The target is a carrier domain-containing protein from Flavobacteriales: MENQEEVYEKVYGIIADIAECDVKDLSPDTDLSNEMGVTSLMGLEVLVELERNFEVSLDEEILIKMTTPKDIVAILNEELAN

The starting binder is an antibody Fv, with its heavy (HC) and light (LC) chains each numbered sequentially: VH: EVQLEQSGAELMKPGASVKISCKATGYTSKYRLIEWIKQRPGHSLEWIGEIWIDYGTTYYNEKVKGKVTFTADASSNTAYMQLSSLTSEDSAVYYCARTGKTTGYWGQGTTLTVSS VL: DIELTQSPATLSVTPGDSVSLSCRASQSVNSVLHWYQQKSHESPRLLIKYASTSMSGIPSRFSGSGSGTDFTLSINSVETEDFGVYFCQQARSFPLTFGGGTKLDIK

Backbone model:
Amino acid sequence: MENQEEVYEKVYGIIADIAECDVKDLSPDTDLSNEMGVTSLMGLEVLVELERNFEVSLDEEILIKMTTPKDIVAILNEELAN
Amino acid sequence: EVQLEQSGAELMKPGASVKISCKATGYTSKYRLIEWIKQRPGHSLEWIGEIWIDYGTTYYNEKVKGKVTFTADASSNTAYMQLSSLTSEDSAVYYCARTGKTTGYWGQGTTLTVSS
Amino acid sequence: DIELTQSPATLSVTPGDSVSLSCRASQSVNSVLHWYQQKSHESPRLLIKYASTSMSGIPSRFSGSGSGTDFTLSINSVETEDFGVYFCQQARSFPLTFGGGTKLDIK
Repeated sequence: MENQEEVYEKVYGIIADIAECDVKDLSPDTDLSNEMGVTSLMGLEVLVELERNFEVSLDEEILIKMTTPKDIVAILNEELAN
Repeated sequence: EVQLEQSGAELMKPGASVKISCKATGYTSKYRLIEWIKQRPGHSLEWIGEIWIDYGTTYYNEKVKGKVTFTADASSNTAYMQLSSLTSEDSAVYYCARTGKTTGYWGQGTTLTVSS
Repeated sequence: DIELTQSPATLSVTPGDSVSLSCRASQSVNSVLHWYQQKSHESPRLLIKYASTSMSGIPSRFSGSGSGTDFTLSINSVETEDFGVYFCQQARSFPLTFGGGTKLDIK
């Protein structure tokens, strides 16, 4: 996987596209559901985009763990290390 | 609300190249994904690939490798698909779209006719 | 590539009939399966996303079900405006793929 700044940029882009928000409103600690209105279906949409864009496989059970962009990046780093 | 407006119909000769545009309006985010889809008359939909307009990342269906090139102009919110070395098999309607989202968007389609 | 097989290829019915359209994937796509309606000379219209979630404005007579490899689009009491071609699409894995379509014709 490339550097962490590049990973965060892609994650923010995916979230912003699906939640129809500005990437400027996102930070590593942004609570996606409470602050950005990401619903359960939007969370699945994010997961699917992550799988495709990072070429990883993510179980749907991971949705509960995807609270912040930092959480998502941690999940991606773990999957990409395998 | 997002709208995708495509360039007009094209009549081309075999061996030529053509560039089809797709302008997105109504997006509030600058990170925009645009997909391209081909449909020959009487045939199913064929996913060609996608481009993220703002950071330029692309994915191409292996079946179109070497045929298709995606580019984008982020300042004008416009994605482009260029098809090269045209043959009659490239005659189709080409759509730009964003699929699998809560509100899913499709352009009106661009008809390409390749005729000798 | 994940192949989607739609059946039947053509379905001829009388308005008021109820029908089921099948889409089968060559490998699991979990719930990432979408259904579209396309009428002549029009862009496809998204009906059902993620196997079972109806899009806003879609009549309640349309419903979707299934997961993994077997999916069904149901239309209860078909109306004349429902005639056209129905496609399924998997969006789990690149390349995204569509089924061959089921044409719904008036009998």

The structures here are models, and every verdict on binding is a prediction drawn from them rather than a measurement.

Does HC S29T + LC Y50R strengthen predicted binding, given that the serine touches target A16 and hydrogen-bonds to the C21 backbone, while the tyrosine lies against target L41, L44 and E45?

No, predicted binding gets far weaker, and the starting design remains the incumbent. The mutant cannot be placed reliably on the target. Arginine might seem a good partner for E45, but it probably covers the two leucines less well than an aromatic ring. The HC mutation may also contribute.

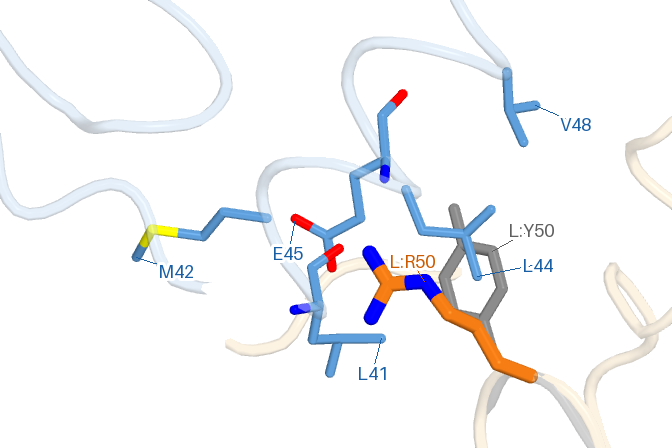
LC Y50R is laid onto the earlier pose near target L41, L44 and E45, with the old side chain gray, the new one orange and target residues blue. Here and below, any dashes link polar atoms that lie close in one sampled model; some don't hold up in repeat predictions, and the text doesn't count them.

Is it correct to say that HC W52F + HC T102G outperforms the incumbent, whose tryptophan rests on target I14 and D17 and hydrogen-bonds to N53, and whose threonine bonds to target E45 through both side chain and backbone?

No, it is predicted to underperform badly, and no trustworthy complex emerges. Phenylalanine lacks tryptophan's ring NH and glycine lacks threonine's hydroxyl, so lost hydrogen bonds at either site could be responsible.

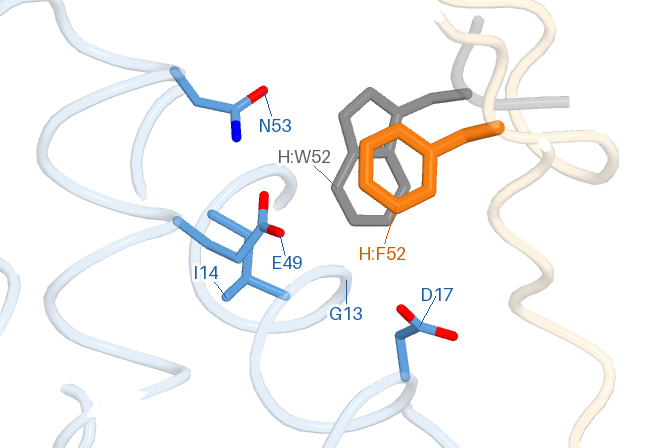
HC W52F is shown with target I14, D17 and N53.

How would HC T102D + HC T103I change the interaction, when the first threonine hydrogen-bonds to target E45 and the second only grazes target E20?

It would weaken it greatly, according to the prediction, leaving the binding geometry uncertain. Aspartate puts a negative charge where a hydroxyl bonded to a glutamate, so repulsion is plausible, although the isoleucine's effect cannot be separated out.

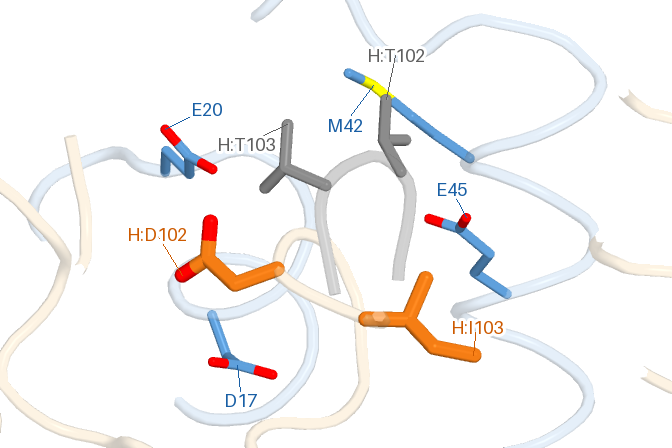
HC T102D + HC T103I is laid onto the earlier pose near target E20, M42 and E45.

Does HC Y27F + HC T102L make the association less stable, replacing a tyrosine that brushes target D17 and the same threonine that holds target E45?

Yes, the modelled association becomes much less stable, with no dependable pose. Both mutations remove a hydroxyl, and leucine also brings a greasy group toward a charged one. Three different replacements of HC T102 now suggest that its small polar side chain matters, though each comes with a second mutation.

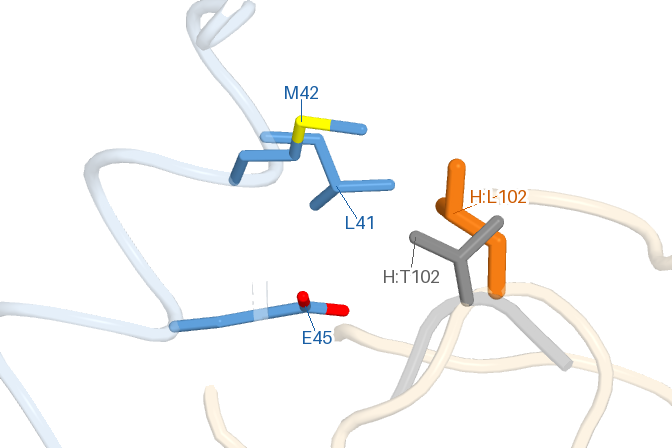
HC T102L appears beside target L41, M42 and E45.

Is HC L33R + HC D54S likely to strengthen computed binding, where the leucine scarcely reaches target D17, E49 and R52 and the aspartate has no lasting contact?

Yes, predicted binding improves, and this mutant becomes the incumbent. HC R33 forms salt bridges with target D17 and E49, which probably outweigh its closeness to the positive R52. HC S54 makes no lasting contact either, but removes a negative charge facing an acidic protein.

The binder also shifts. HC W52 gains contact with target E49, HC Y55 with target K10 and HC Y59 with the target N53 backbone, while losses include the salt bridge from HC R98 to target E49.

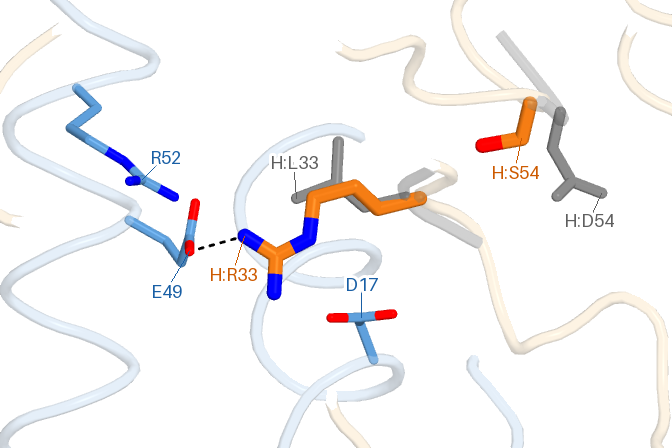
HC L33R + HC D54S is shown with target D17, E49 and R52.

Would HC R33S + LC V32I be predicted to bind more weakly or more strongly than the incumbent, in which the arginine pairs with target D17 and E49 and the valine sits against target V48?

Far more weakly, the prediction says, and the complex is too uncertain to read. Serine is short and uncharged, so it cannot keep the salt bridges. That is the likely cost, though the larger isoleucine might also crowd V48.

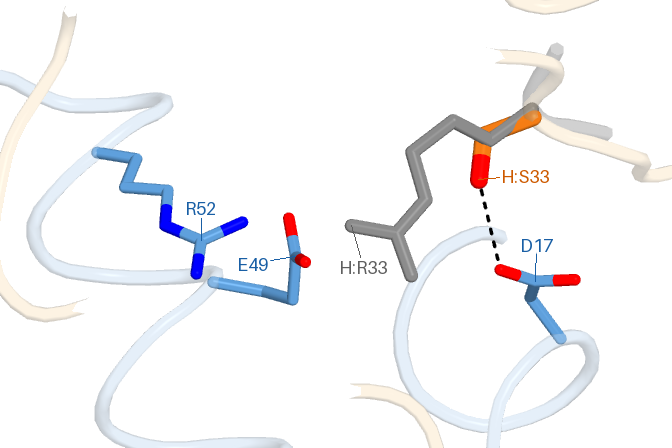
HC R33S appears with target D17, E49 and R52.

Does HC I53P + LC T53E strengthen modelled binding, given that the isoleucine has no persistent target contact and the threonine leans on target L41?

Yes, predicted binding is much stronger, and both mutations are carried forward. HC P53 still makes no persistent contact and LC E53 still leans on L41, so the contacts do not explain the gain. Proline might stiffen the loop bearing HC W52 and Y55, but neither mutation is tested alone.

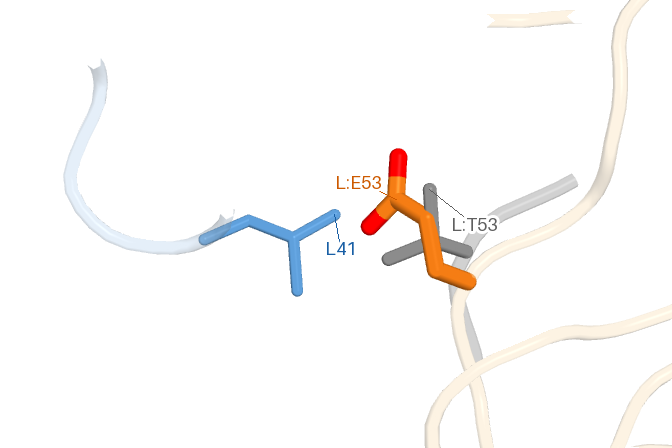
LC T53E is shown next to target L41.

Is it correct to say that HC R33L + HC W52L outperforms the incumbent, where the arginine now has a salt bridge to target E49 and a backbone hydrogen bond to D17, and the tryptophan covers target I14, D17 and E49?

No, its computed performance is far poorer, and it finds no convincing position on the target. Removing both a complementary charge and a broad ring probably leaves the patch around D17 and E49 poorly held.

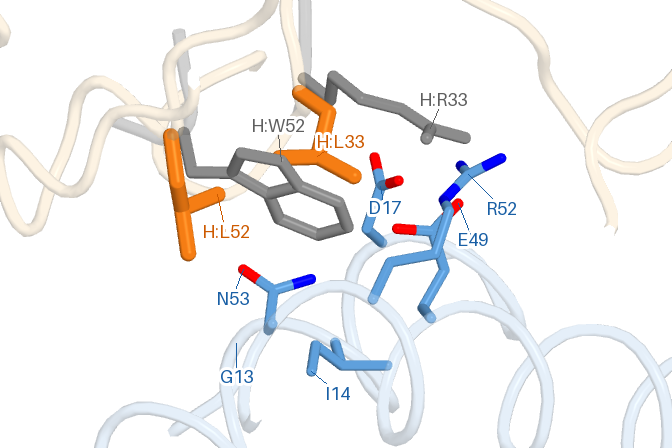
HC R33L + HC W52L is shown among target I14, D17, E49 and R52.

How would HC R33L + LC F94Y change the interaction, replacing the arginine at target D17 and E49 along with a phenylalanine that lies against target R52?

It is expected to weaken it sharply, with no reliable structure to inspect. HC W52 is intact this time, which points toward the lost arginine. However, the starting design docks with leucine here, so the added tyrosine hydroxyl or the intervening mutations may matter too.

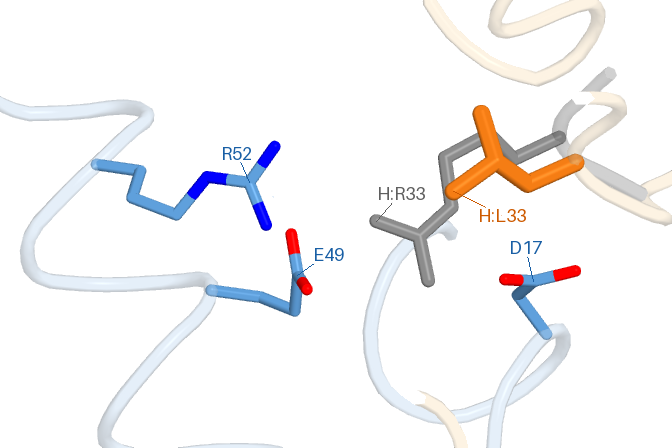
HC R33L appears beside target D17, E49 and R52.

Does HC Y31H + LC Y50P make the association less stable, when the HC tyrosine touches target V23 and the LC tyrosine spans target L41, L44, E45 and V48?

Yes, the association is predicted to be less stable. HC H31 keeps the V23 contact, but LC P50 reaches only L41 and E45, and reduced cover of this largely hydrophobic helix face is a likely cause. Elsewhere, LC E53 gains a hydrogen bond to target T39, while HC E50 loses its salt bridge with target R52.

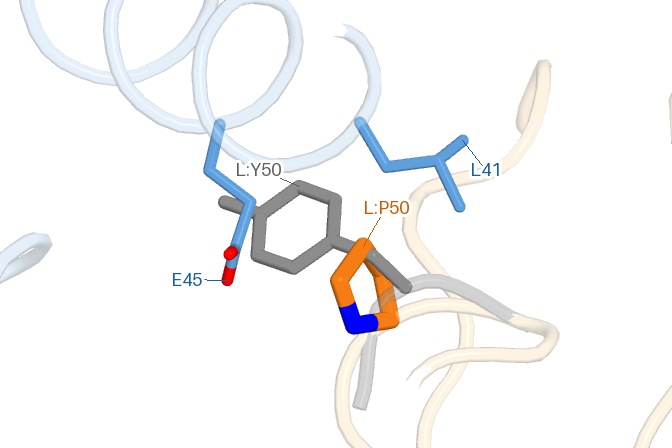
LC Y50P is shown with target L41 and E45, with the old binder laid onto the new pose.

Is HC R32H + HC G100Y likely to strengthen computed binding, where the arginine lies along target D17 and E20 and hydrogen-bonds to the A16 and E20 backbones, and the glycine just skims E20?

No, it is predicted to weaken it severely. HC Y100 makes new hydrogen bonds to target E49 and R52, but the binder shifts, HC H32 hardly reaches target D17, and HC R33 and W52 each lose a contact with that residue. Histidine is probably too short to replace arginine, and the bulky tyrosine may help force the shift.

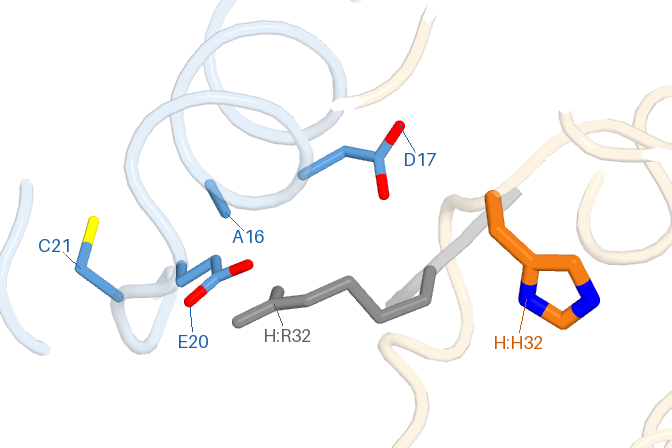
HC R32H appears with target A16, D17, E20 and C21.

Would LC Y50F + LC E53D be expected to bind more weakly or more strongly than the incumbent, whose tyrosine covers target L41, L44, E45 and V48 and whose glutamate touches L41?

More weakly, by the prediction. Both new residues keep the same partners, and HC R32 even gains a hydrogen bond to the target D17 backbone. The contacts offer no explanation, and either the missing hydroxyl or the shorter acid could be the cause.

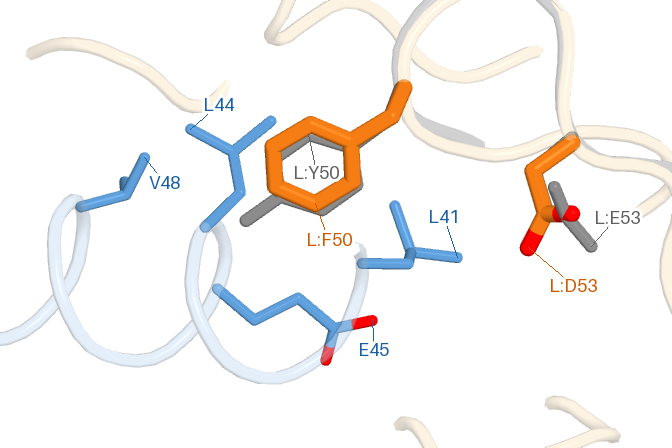
LC Y50F + LC E53D is shown against target L41, L44, E45 and V48.

Does HC Y55K + LC Y50D strengthen predicted binding, given that the HC tyrosine rests on target E9, K10 and G13 and hydrogen-bonds to N53, while the LC tyrosine covers target L41, L44, E45 and V48?

No, computed binding is far weaker, with no credible docking arrangement. Each mutation trades a ring for a charge near a like charge: lysine near target K10, aspartate near target E45. Lost packing and repulsion may both contribute.

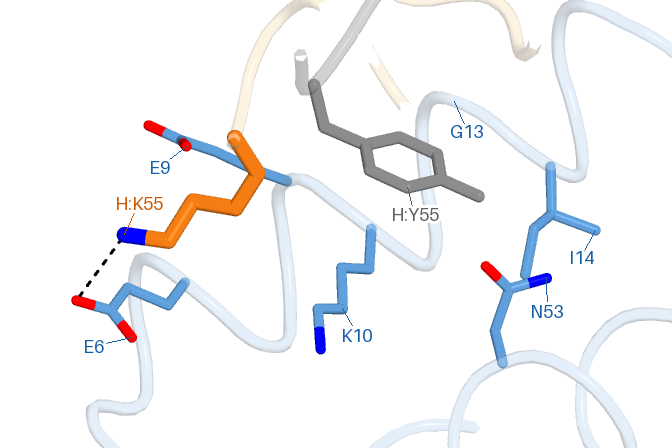
HC Y55K appears among target E9, K10, G13 and N53.

Is it correct to say that HC R33I + LC A91L outperforms the incumbent, in which the arginine engages target D17 and E49 and the alanine's backbone hydrogen-bonds to target R52?

No, it underperforms in the prediction. The backbone hydrogen bonds at both positions survive, and HC I33 presses against D17, but the salt bridge to E49 is gone. The pose shifts, and HC E50 also loses its bridge to target R52. Poorer charge pairing is a reasonable explanation, though the larger LC leucine may share responsibility.

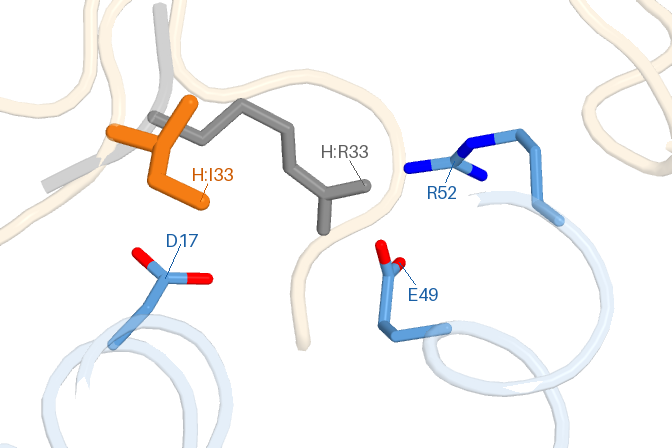
HC R33I is shown with target D17, E49 and R52.

How would HC Y31P + HC W52F change the interaction, when the tyrosine touches target V23 and the tryptophan spans target I14, D17 and E49?

It would weaken it greatly in the model. HC P31 has no lasting contact, HC F52 keeps only D17, and HC Y55 loses its hydrogen bond to target N53, although HC K30 now meets target D22. Phenylalanine seems too small for this site, and proline may also distort its own loop.

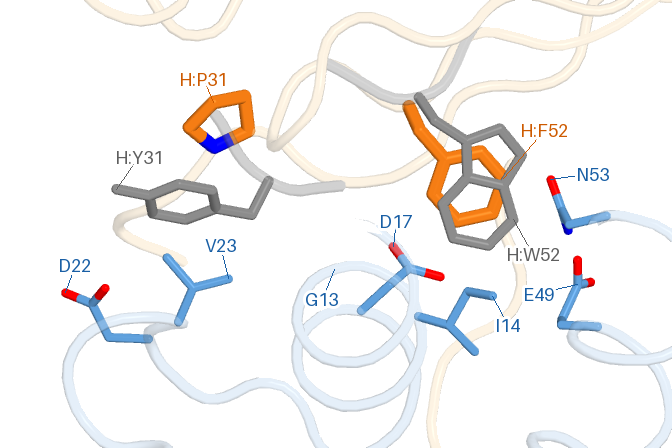
HC Y31P + HC W52F appears with target I14, D17, V23 and E49.

Does HC Y55F + HC T103E make the association less stable, replacing a tyrosine that lies on target E9, K10 and G13 and hydrogen-bonds to N53, and a threonine with no persistent contact?

No, the predicted association becomes more stable, and this mutant takes over as incumbent. HC F55 gives up the hydrogen bond but keeps its packing and extends it to target I14 and N53, so the ring may settle more snugly without its hydroxyl. HC E103 makes no persistent contact, though an indirect contribution cannot be excluded.

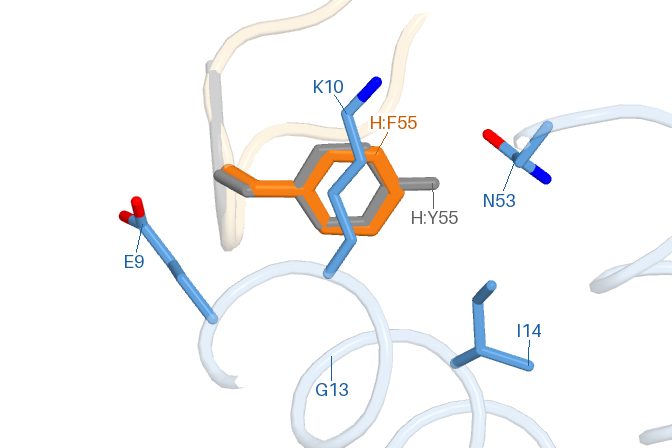
HC Y55F is shown among target E9, K10, G13, I14 and N53.

Would HC W52V + HC F55W be predicted to bind more weakly or more strongly than the incumbent, whose tryptophan covers target I14, D17 and E49 and whose phenylalanine meets target E9, K10, G13, I14 and N53?

Much more weakly, by the prediction. HC V52 only brushes N53, and HC W55 keeps just K10 and N53. The binder shifts, gaining a salt bridge from HC E35 to target R52 but losing hydrogen bonds to target D17 and N53. A larger ring at HC 55 apparently cannot make up for the one removed at HC 52.

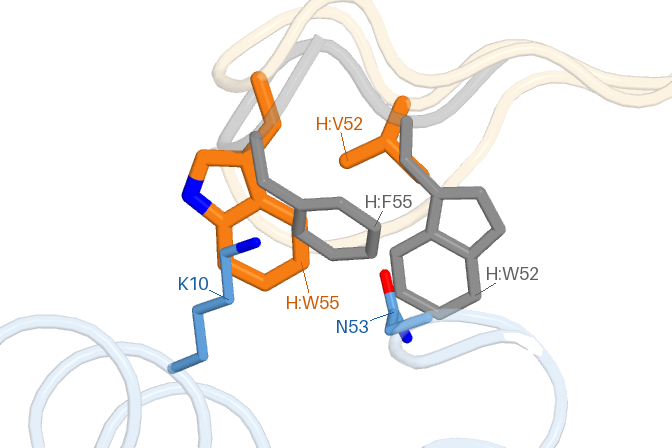
HC W52V + HC F55W is shown with target K10 and N53, with the old binder laid onto the new pose.

Which design is best overall?

It carries HC L33R + HC I53P + HC D54S + HC Y55F + HC T103E + LC T53E, has a confidently modelled interface, and is predicted to bind far better than the start: VH: EVQLEQSGAELMKPGASVKISCKATGYTSKYRRIEWIKQRPGHSLEWIGEIWPSFGTTYYNEKVKGKVTFTADASSNTAYMQLSSLTSEDSAVYYCARTGKTEGYWGQGTTLTVSS VL: DIELTQSPATLSVTPGDSVSLSCRASQSVNSVLHWYQQKSHESPRLLIKYASESMSGIPSRFSGSGSGTDFTLSINSVETEDFGVYFCQQARSFPLTFGGGTKLDIK

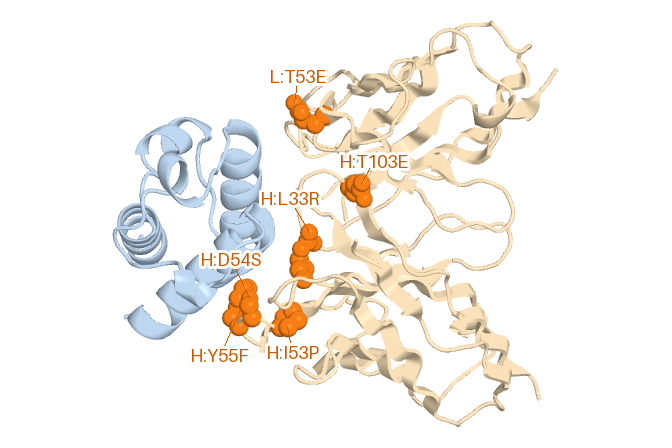
The final complex shows the target in pale blue and the binder in pale orange, with side chains that differ from the start as orange spheres.

What does this target want from a binder?

The predictions favor long, positive side chains around its acidic patch. HC R33 pairs with target E49 and HC R98 with target D17 and E20, while HC R32 and K101 hydrogen-bond to the target backbone between A16 and C21. Target R52 is met by the acid HC E50, the ring of LC F94 and the backbone of LC A91.

On the helices, they favor particular rings: tryptophan at HC 52 over target I14, D17 and E49, phenylalanine at HC 55 around target G13, and tyrosine at LC 50 across target L41, L44 and E45. Nearby, HC Y59 hydrogen-bonds to target N53, LC K49 pairs with target E45 and LC V32 touches target V48. Proline at HC 53 with glutamate at LC 53 is also favored, for reasons the contacts leave open.

They disfavor shrinking those rings, swapping them for charges that match nearby target residues, and replacing HC R32, R33 or, at least in the starting pose, T102. Because every mutant carries two mutations, each single-position preference remains an inference.